Picture a phenylalanine on a helix of a target protein, its greasy ring available to a partner, with small polar residues such as threonine and serine close by. What should a binder put against a surface that is oily in one spot and hydrogen-bonding in the next? That mixture is what we face on the MYND-type domain-containing protein from Agaricomycetes. Our binder is a minibinder of 85 residues. Everything said here about structure and binding is computed, not measured: the effects are likely, but nobody has verified them.

Target sequence: MNTDFIVNPDAGFANATMTGSSLHNQGYAFEAHGDFAKAEAAYLRAIDVKERGFGPGNTSTAVSQNALGELYIKMDKLSEAEEMLLRALKIRNEIGPQFDAAVTRENLGHLYEKQGDLLKAKDIRLQGASKGAMACGNFYCPKQCPKQIFKRTDLQNCGRCRAVFYCCKPCQAADWKARHKKFCKPKDELKKDATVPEKGK
Starting binder, our first template: MRKPYARKRIKLPSGDVLEIFLAPYIGYRGKPVVDVVARLKLKDKKKPKKEIKKLIKEAKKEMKKLVEEVVDGEPSSVNEFIKVE

The predicted pose of the binder on its target:
């Protein structure tokens, strides 16, 4: 059977399904072509349409929020990235899937590394440890898929900063060359700097 | 991604009607994500809660079947939404 019979669908559900997915794909396409402003606009419209149709706090919206957060990291709009990723993570932590929550935590880890806060990057990644849902720090990890969610015991951290976790040494090497070497610093250099007030002092 | 959208209307053995819509789109690492939504139209609005739960389980089974028919390979995530009317 190759055809569907259209019953006058609830406009919100039909719009969220059809228009929301189309706007998200447009965002992806604009992003791939380097038109970040149009990508941002398309993802924001996808989020709006999906929230109106599926209600607030739904897993389809979290997909677009996570994608927009990734885009904001590329644009160096780190405050906007954090807002989107935390909104996606709230949904994914509450109603899953666990794999997706791990992906969003890893995106936040990348964000905090870019901000120079490796302790915060470590902390957000470790939030998945108790849930048995962590991600490999190599974005292109060949083992990272929805059917194989890493536990803390499956991962080893970077020996220098201890803030990023990898399934194997090849993934660590790949991420080092592609990204992590720019942000990594020794664990003993992660202490509070002189410009940040210490709690309890 | 084979079809941008699919729609299906099923009359269940109970006489209730299930309408399914789905759209695959691009997610994590370029892998498909699927929104699959269903409207479960009750023939009898006063059905017992247990019967509605059974119908929801049947609806999810049909939704999964449609995803497998339309989407090549395994999607990175499947977002399911059911509205009972």
């Amino acid at each position: 059977m190759n055809t569907d019979f259209i019953v006058n669908p609830d406009a919100g559900f039909a719009n969220a399904t059809m228009t929301g997915s189309s706007l998200h794909n447009q965002g992806y396409a604009f992003e791939a072509h380097g038109d970040f402003a149009k990508a941002e606009a398309a993802y924001l419209r996808a989020i709006d349409v999906k929230e109106r149709g599926f209600g607030p706090g739904n897993t389809s919206t979290a997909v677009s929020q996570n994608a927009l957060g990734e885009l904001y990291i590329k644009m160096d709009k780190l405050s906007e990235a954090e807002e989107m990723l935390l909104r996606a993570l709230k949904i994914r932590n509450e109603i899953g899937p666990q794999f997706d929550a791990a992906v969003t935590r890893e995106n936040l880890g990348h964000l905090y590394e870019k901000q120079g806060d490796l302790l915060k990057a470590k902390d957000i990644r470790l939030q998945g440890a108790s849930k048995g849902a962590m991600a490999c720090g190599n974005f292109y990890c060949p083992k990272q898929c929805p059917k194989q969610i890493f536990k803390r015991t499956d991962l080893q951290n970077c020996g220098r900063c201890r803030a990023v976790f990898y399934c194997c040494k090849p993934c660590q090497a790949a991420d080092w060359k592609a990204r992590h070497k720019k942000f990594c610093k020794p664990k003993d250099e992660l202490k509070k700097d002189a410009t940040v007030p210490e709690k309890g002092k | 991604m084979r079809k941008p959208y699919a729609r299906k209307r099923i009359k269940l053995p109970s006489g209730d009607v299930l309408e399914i819509f789905l759209a695959p789109y691009i997610g994590y690492r370029g892998k498909p994500v699927v929104d699959v939504v269903a409207r479960l139209k009750l023939k009898d609005k006063k059905k017992p809660k247990k019967e509605i739960k059974k119908l929801i389980k049947e609806a999810k089974k049909e939704m999964k079947k449609l995803v497998e028919e339309v989407v090549d390979g395994e999607p990175s995530s499947v977002n399911e939404f059911i509205k009972v009317e």

The phenylalanine is the target's F13. In the starting model, V37 and K83 of the binder lie against it. Further along, the binder's Y25 reaches the target's K50 and S60, its Y28 sits by F99 and V103, and its R29 meets the loop at F139, Y140 and C141. We change the binder, never the target, and compare each variant with the template of the moment.

Start at the edge. R9, on the binder's first strand, only brushes the target's F5. Mutate it to tyrosine, R9Y: would the binder lose grip on the target?

Prediction: No, its grip stays about the same, and the template is kept. Y9 makes no steady contact with the target, and the binder's R39 no longer lies against the target's D10. Since R9 had so little contact to begin with, there was probably little to lose.

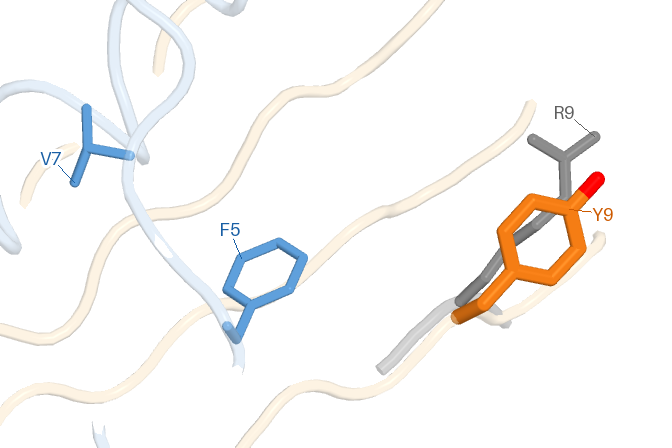
R9Y on the binder, with the target's F5 and V7; the old side chain is gray, the new one orange and the target's residues blue. The close-ups each come from a single predicted structure, whose polar contacts are dashed; the text counts only contacts that most of the models share.

Now move to the middle of the sheet. V37, on the binder's third strand, packs against the target's F13, T17 and F54. Take the V37S variant, which swaps an oily side chain for a small polar one. Does it weaken or strengthen the association with the target?

Prediction: It strengthens it, and V37S joins the template. S37 still touches F13 and F54, and it now hydrogen-bonds to T17. The binder's E74 stops packing against the target's K147, but the variant comes out ahead all the same. The likely reason is that serine can satisfy a polar neighbor where valine could only touch it.

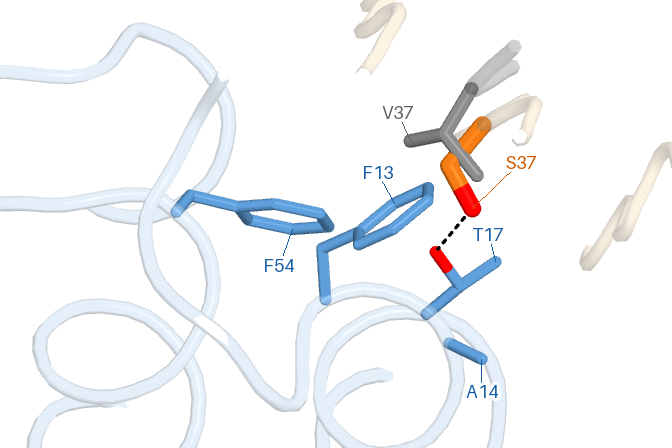
V37S on the binder, with the target's F13, A14, T17 and F54.

What about reversing a charge? K31, also on the third strand, makes slight contact with the target's Q144. Is it true that K31E would leave binding unaffected?

Prediction: Yes, essentially unaffected, so the template stands. E31 has no steady contact with the target, while the side chain of the binder's R29 picks up a hydrogen bond to the backbone of Q144. K31 had no charged partner on the target, which may be why losing its positive charge costs so little.

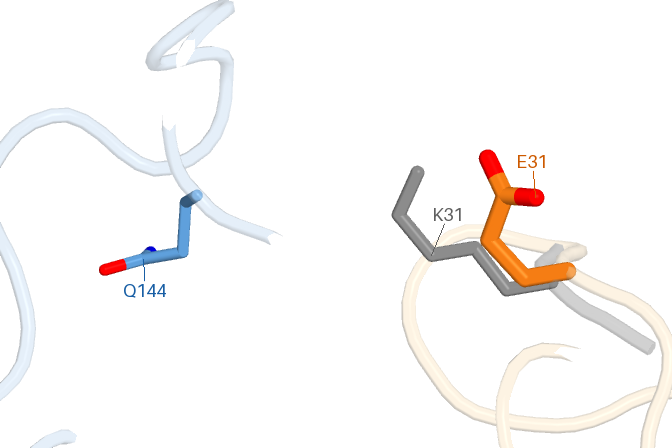
K31E on the binder, with the target's Q144.

Next, a loop near the binder's start. Y5 packs its ring against the target's M18. Replace it with glutamine, Y5Q. How would you characterise the impact on the bound state?

Prediction: The bound state is stabilised, and Y5Q is carried forward alongside V37S. Q5 still packs against M18, and its side chain adds hydrogen bonds to the backbone of M18 and to S21. Presumably the polar amide suits this spot because it finds partners there without giving up the contact with M18.

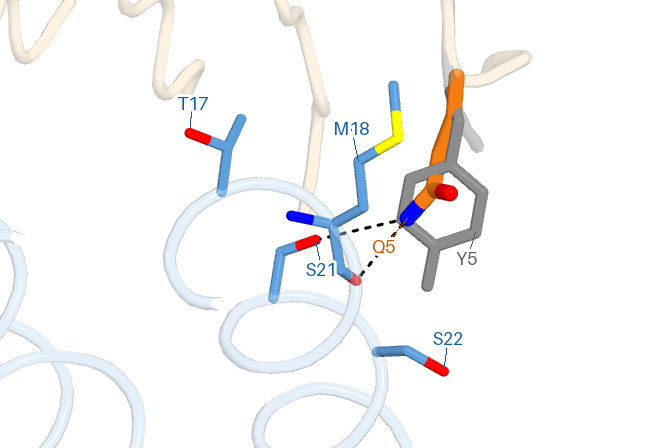
Y5Q on the binder, with the target's T17, M18, S21 and S22.

Here are two mutations at once. F21, on the second strand, packs on the target's F13, A14, T17 and M18; D35, on the third, hydrogen-bonds to the target's S60. Weaker or stronger: the binder with F21W+D35Q?

Prediction: Weaker, and by a wide margin; the template does not change. Oddly, W21 keeps all four of its neighbors and Q35 keeps its bond to S60. The binder's P24 even gains a backbone hydrogen bond to N25, and S37 now packs on T17. The losses are next door: Q5 drops its bond to S21, and Y25 loses its packing on S21 and its bond to K50. Those lost polar contacts may account for the fall, but this variant can't tell us which mutation is to blame.

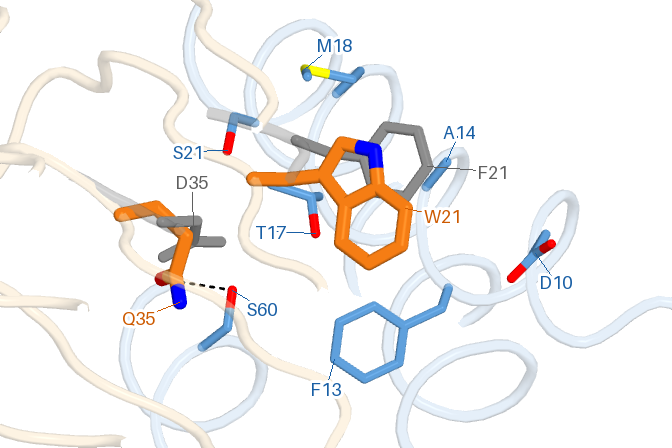
F21W+D35Q on the binder, with the target's D10, F13, A14, T17, M18, S21 and S60.

I26 lies on the second strand, where its backbone hydrogen-bonds to the target's H24 and N25 and its side chain packs on Y28. Proline has no backbone N–H to offer. So if we introduce I26P, does binding go down?

Prediction: No, it holds steady, and the template remains as it was. The backbone bond to H24 survives and the one to N25 goes, but P26 packs on H24, N25 and Y28, and the binder's R39 now touches F13. The added packing probably offsets the missing bond.

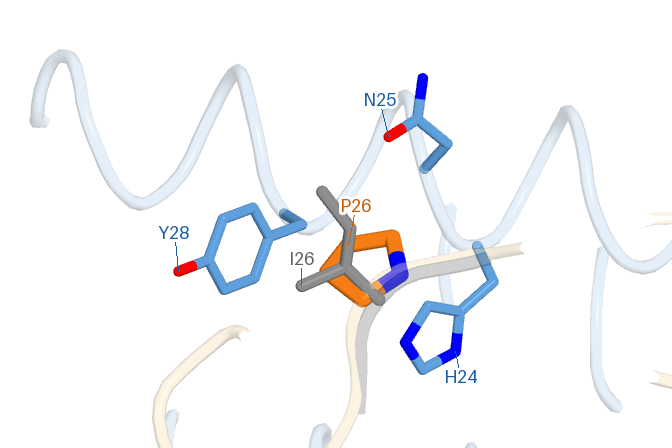
I26P on the binder, with the target's H24, N25 and Y28.

On the fourth strand, F81 spreads over the target's F13, F54, N58 and S60. Trim it to valine, F81V. Does the binder lose grip?

Prediction: Yes, its grip loosens, and the mutation is dropped. V81 still meets F13 and F54 but no longer reaches N58 or S60, and a new contact between the binder's R39 and F13 does not make up for it. The simplest inference is size: valine covers less of the target than a phenylalanine ring.

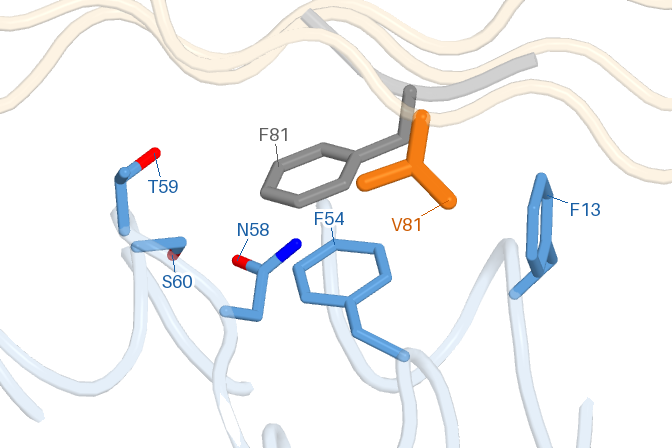
F81V on the binder, with the target's F13, F54, N58, T59 and S60.

Return to D35 and its hydrogen bond to the target's S60, this time with nothing else altered. D35E keeps the charge and adds one carbon to the side chain. Does this variant weaken or strengthen the association?

Prediction: It weakens it, severely, and the template stays put. E35 hydrogen-bonds to both S21 and S60, and elsewhere the binder's P24, I26 and R39 gain contacts with N25, N25 and F13 in turn. Yet Q5 loses its bond to S21, and Y25 loses S21 and K50, just as they did with F21W+D35Q. As the charge is unchanged, the extra length is the likely culprit, perhaps by disturbing these neighbors.

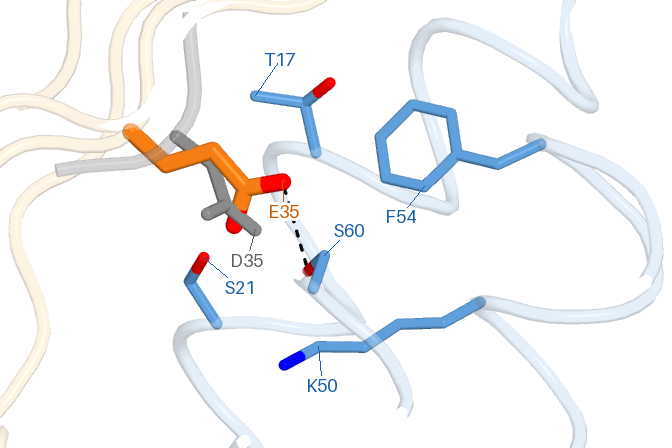
D35E on the binder, with the target's T17, S21, K50, F54 and S60.

K83, near the end of the fourth strand, packs on the target's F13. Glutamine is nearly as long but carries no charge. Is it true that K83Q would leave binding unaffected?

Prediction: Yes, essentially unaffected, with no change of template. Q83 packs on F13 just as K83 did. It seems that the chain, rather than the charge, does what little work is needed here.

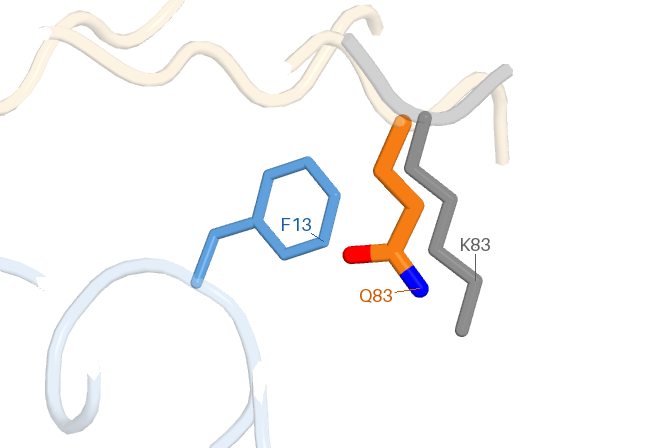
K83Q on the binder, with the target's F13.

Now I26P comes back with a companion. K3, in the loop at the binder's start, has no steady contact with the target, while I26 holds H24 and N25 through its backbone and packs on Y28. How would you characterise the impact of K3F+I26P on the bound state?

Prediction: The bound state is stabilised, and both mutations enter the template. F3 now packs on the target's N25, and P26 behaves as it did before, bonding to H24 through its backbone and packing on H24, N25 and Y28. Q5's bond to S21 and F21's packing on M18 are lost. Because I26P alone made no real difference, F3 probably matters to the gain, by itself or together with P26; K3F was never tried alone.

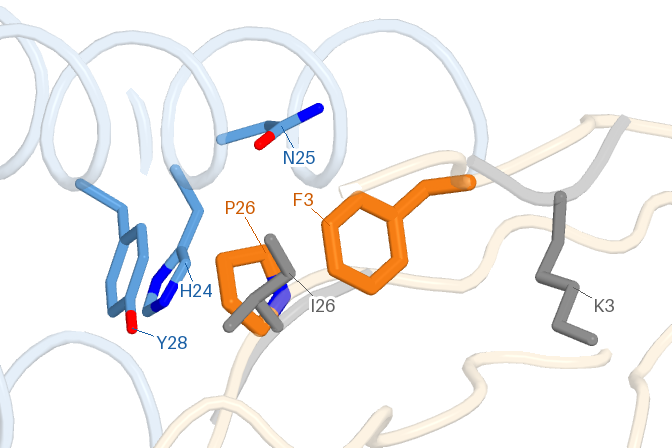
K3F+I26P on the binder, with the target's H24, N25 and Y28.

With a new template, an old question deserves a second hearing. D35 still hydrogen-bonds to the target's S60. Weaker or stronger: the binder with D35E?

Prediction: Weaker, again by a wide margin, and the template is kept. E35 holds its hydrogen bond to S60 and packs on it too; the only listed loss is the binder's N79 letting go of T59. Such a small change does not explain so large a fall. A longer side chain being poorly tolerated here remains a reasonable guess, and no more.

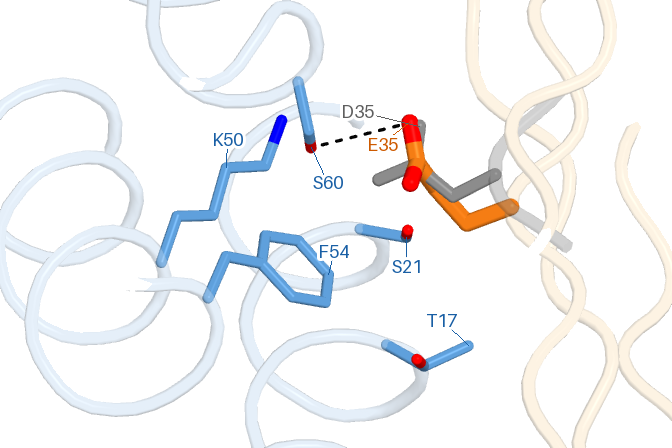
D35E on the newer template, with the target's T17, S21, K50, F54 and S60.

What if D35 becomes large and positive while a tyrosine loses its hydroxyl? Y28, on the second strand, packs on the target's F99 and V103 and hydrogen-bonds to Q144; D35 bonds to S60. So if we introduce Y28F+D35R, does binding go down?

Prediction: Yes, it drops a long way, and neither mutation is retained. The model gives no trustworthy placement for either new side chain, so there are no new contacts to read. Arginine reverses the charge at 35 and adds bulk, which could well be harmful, but the loss of the tyrosine hydroxyl may contribute, and the two cannot be separated.

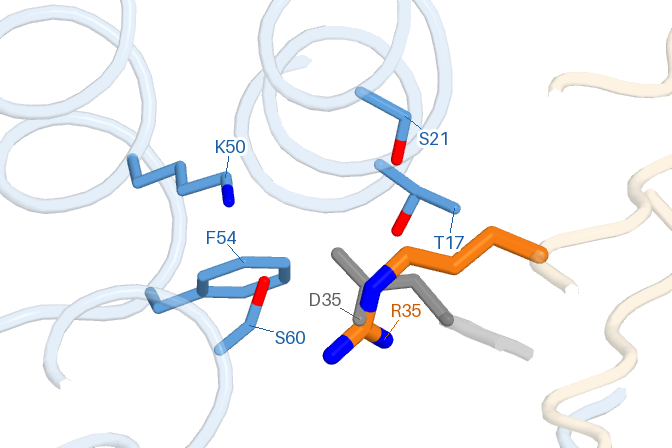
D35R, from the Y28F+D35R variant, with the target's T17, S21, K50, F54 and S60.

Consider S37 once more. It packs on the target's F13 and F54 and hydrogen-bonds to T17. Leucine is oily and larger. With S37L, would the binder lose grip?

Prediction: Yes, its grip loosens badly, and S37 stays in the template. L37 touches F13 and A14 but gives up F54 and the bond to T17. Nearby, the binder's F21 trades A14 and T17 for M18, and Q5 loses a bond to S22. Y28 does gain contact with F139, including a hydrogen bond to its backbone, to no overall benefit. Leucine, we may infer, is too bulky and cannot answer T17's polarity.

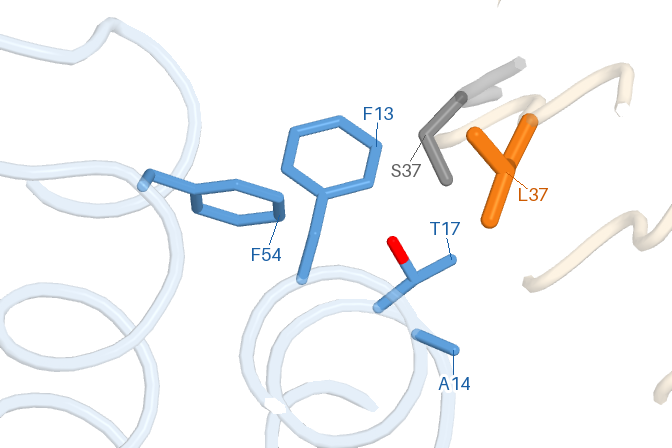
S37L on the binder, with the target's F13, A14, T17 and F54.

Step away from the interface. I56 is on the binder's first helix and has no steady contact with the target. Does the I56Y variant weaken or strengthen the association?

Prediction: It does neither, and the template is unchanged. Y56 makes no steady contact either, which is probably the whole story.

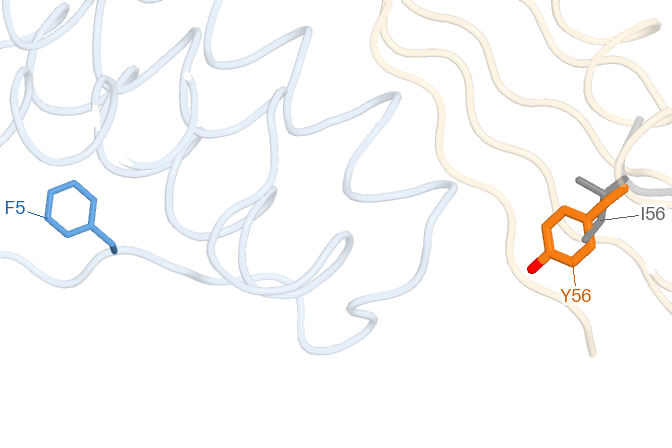
I56Y on the binder, with the target's F5.

Is the proline at 26 essential? P26 bonds to the target's H24 through its backbone and packs on H24, N25 and Y28. Is it true that P26A would leave binding unaffected?

Prediction: Yes, essentially unaffected, so P26 remains in the template. A26 makes backbone hydrogen bonds to both H24 and N25 but packs only on Y28, while the binder's P24 gains a backbone bond to N25. Less packing seems to be balanced by more hydrogen bonding.

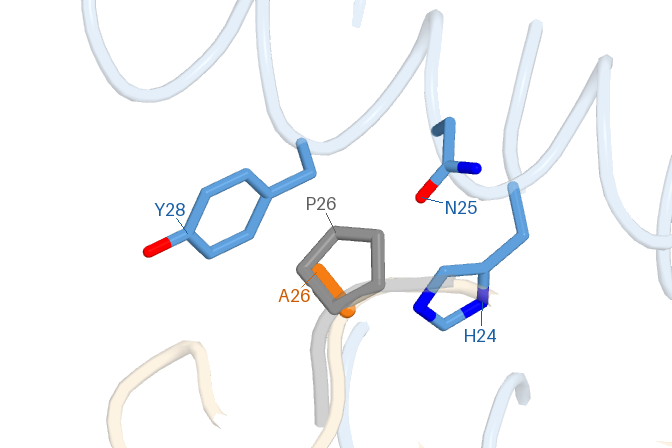
P26A on the binder, with the target's H24, N25 and Y28.

Now put acids at both of these neighboring sites. F3 packs on the target's N25; P26 touches H24, N25 and Y28 and bonds to H24. How would you characterise the impact of F3E+P26E on the bound state?

Prediction: The bound state is destabilised, and the template holds. E3 has no steady contact with the target. E26 keeps the backbone bond to H24, adds one to N25 and packs on Y28, while the binder's R39 gains D10. The missing aromatic contact at position 3 may be the main cost, though the paired mutations leave that unproven.

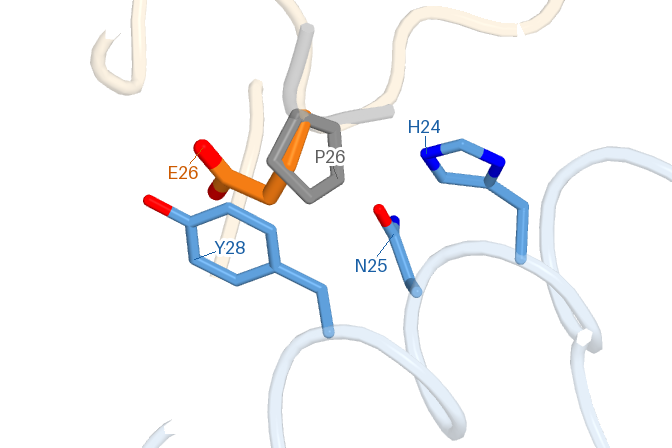
P26E, from the F3E+P26E variant, with the target's H24, N25 and Y28.

K50 is a lysine, so why not offer it an acid? Y25, on the second strand, packs on the target's S21, H24 and V63 and hydrogen-bonds to K50 and S60. Weaker or stronger: the binder with Y25E?

Prediction: Weaker, and greatly so; Y25 stays. E25 does form a salt bridge with K50, bonds to S21 and packs on S21 and H24. But V63 and S60 are lost from this position, and the binder's F81 also stops packing on S60. One salt bridge, it appears, does not repay the loss of a broad aromatic side chain that also makes polar contacts.

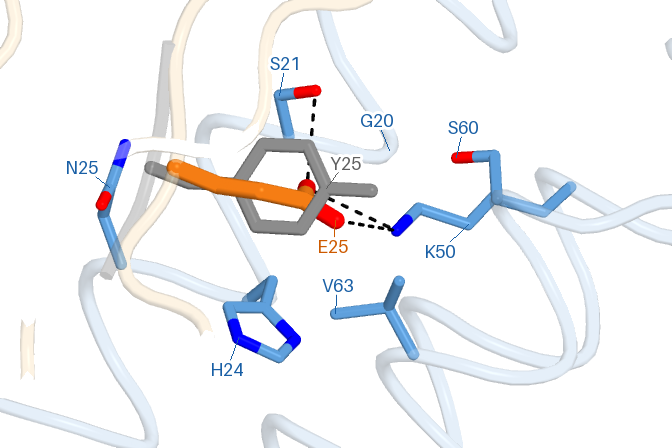
Y25E on the binder, with the target's G20, S21, H24, N25, K50, S60 and V63.

Valine was small for position 81; isoleucine is a little larger. F81 covers the target's F13, F54, N58 and S60. So if we introduce F81I, does binding go down?

Prediction: Yes, it drops, and F81 is kept. I81 touches F13 and F54 but misses N58 and S60, as V81 did, and the binder's F3 also loses N25. Both variants fit the idea that this site wants the reach of an aromatic ring.

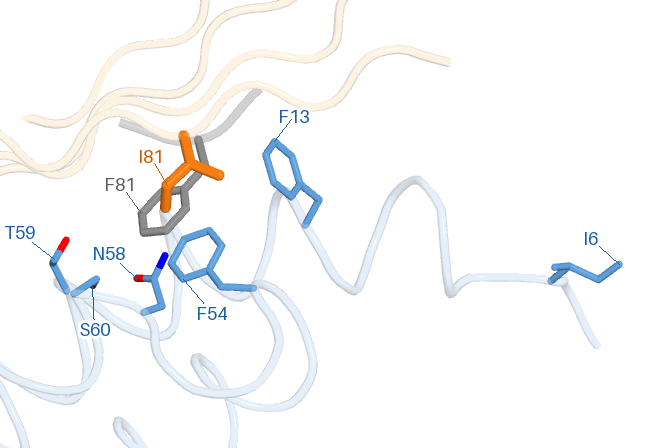
F81I on the binder, with the target's I6, F13, F54, N58, T59 and S60.

The overall best design is therefore the start with K3F+Y5Q+I26P+V37S. It is predicted to bind far better than the starting binder.

Best design: MRFPQARKRIKLPSGDVLEIFLAPYPGYRGKPVVDVSARLKLKDKKKPKKEIKKLIKEAKKEMKKLVEEVVDGEPSSVNEFIKVE

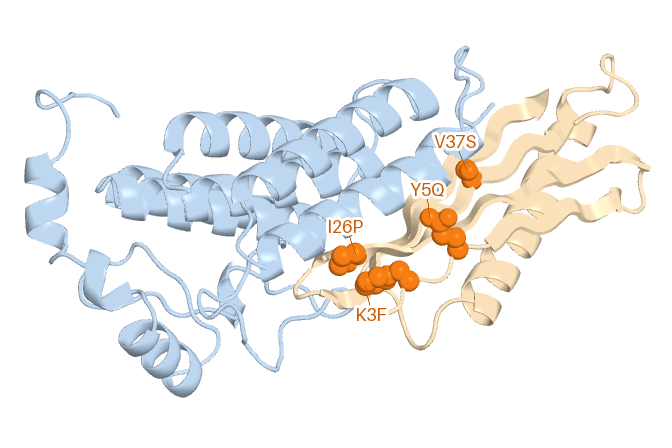
The whole final complex, with the target pale blue, the binder pale orange and the side chains that differ from the start shown as orange spheres.

So what does this target want from a binder? Around the target's F13, F54, N58 and S60, the predictions favor a full aromatic ring at position 81; smaller aliphatic side chains lose ground. Beside T17, they favor a small polar residue at 37, with serine ahead of both valine and leucine. At 25, keep the tyrosine, which combines packing on V63 with hydrogen bonds to K50 and S60; an acid aimed at K50 is a poor trade.

Position 35 calls for a short acid facing S60. Glutamate fails there on two templates, and the glutamine and arginine variants fail as well, though each of those carried a second mutation. At 5, glutamine is favored over tyrosine because it can hydrogen-bond around M18 while still packing on it. An aromatic at 3, against N25, looks helpful, but only paired mutations support that. Position 26 is forgiving: isoleucine, proline and alanine come out about level, and glutamate was tried only alongside F3E.

Y28 against F99 and V103, R29 at the F139 to C141 loop, and E74 with its salt bridge to K147 also line the modelled interface. R29 and E74 were never tested, and Y28 only in company, so keeping them is caution, not proof. Positions 9, 31, 56 and 83 tolerate the changes tried, which makes them poor places to look for predicted gains.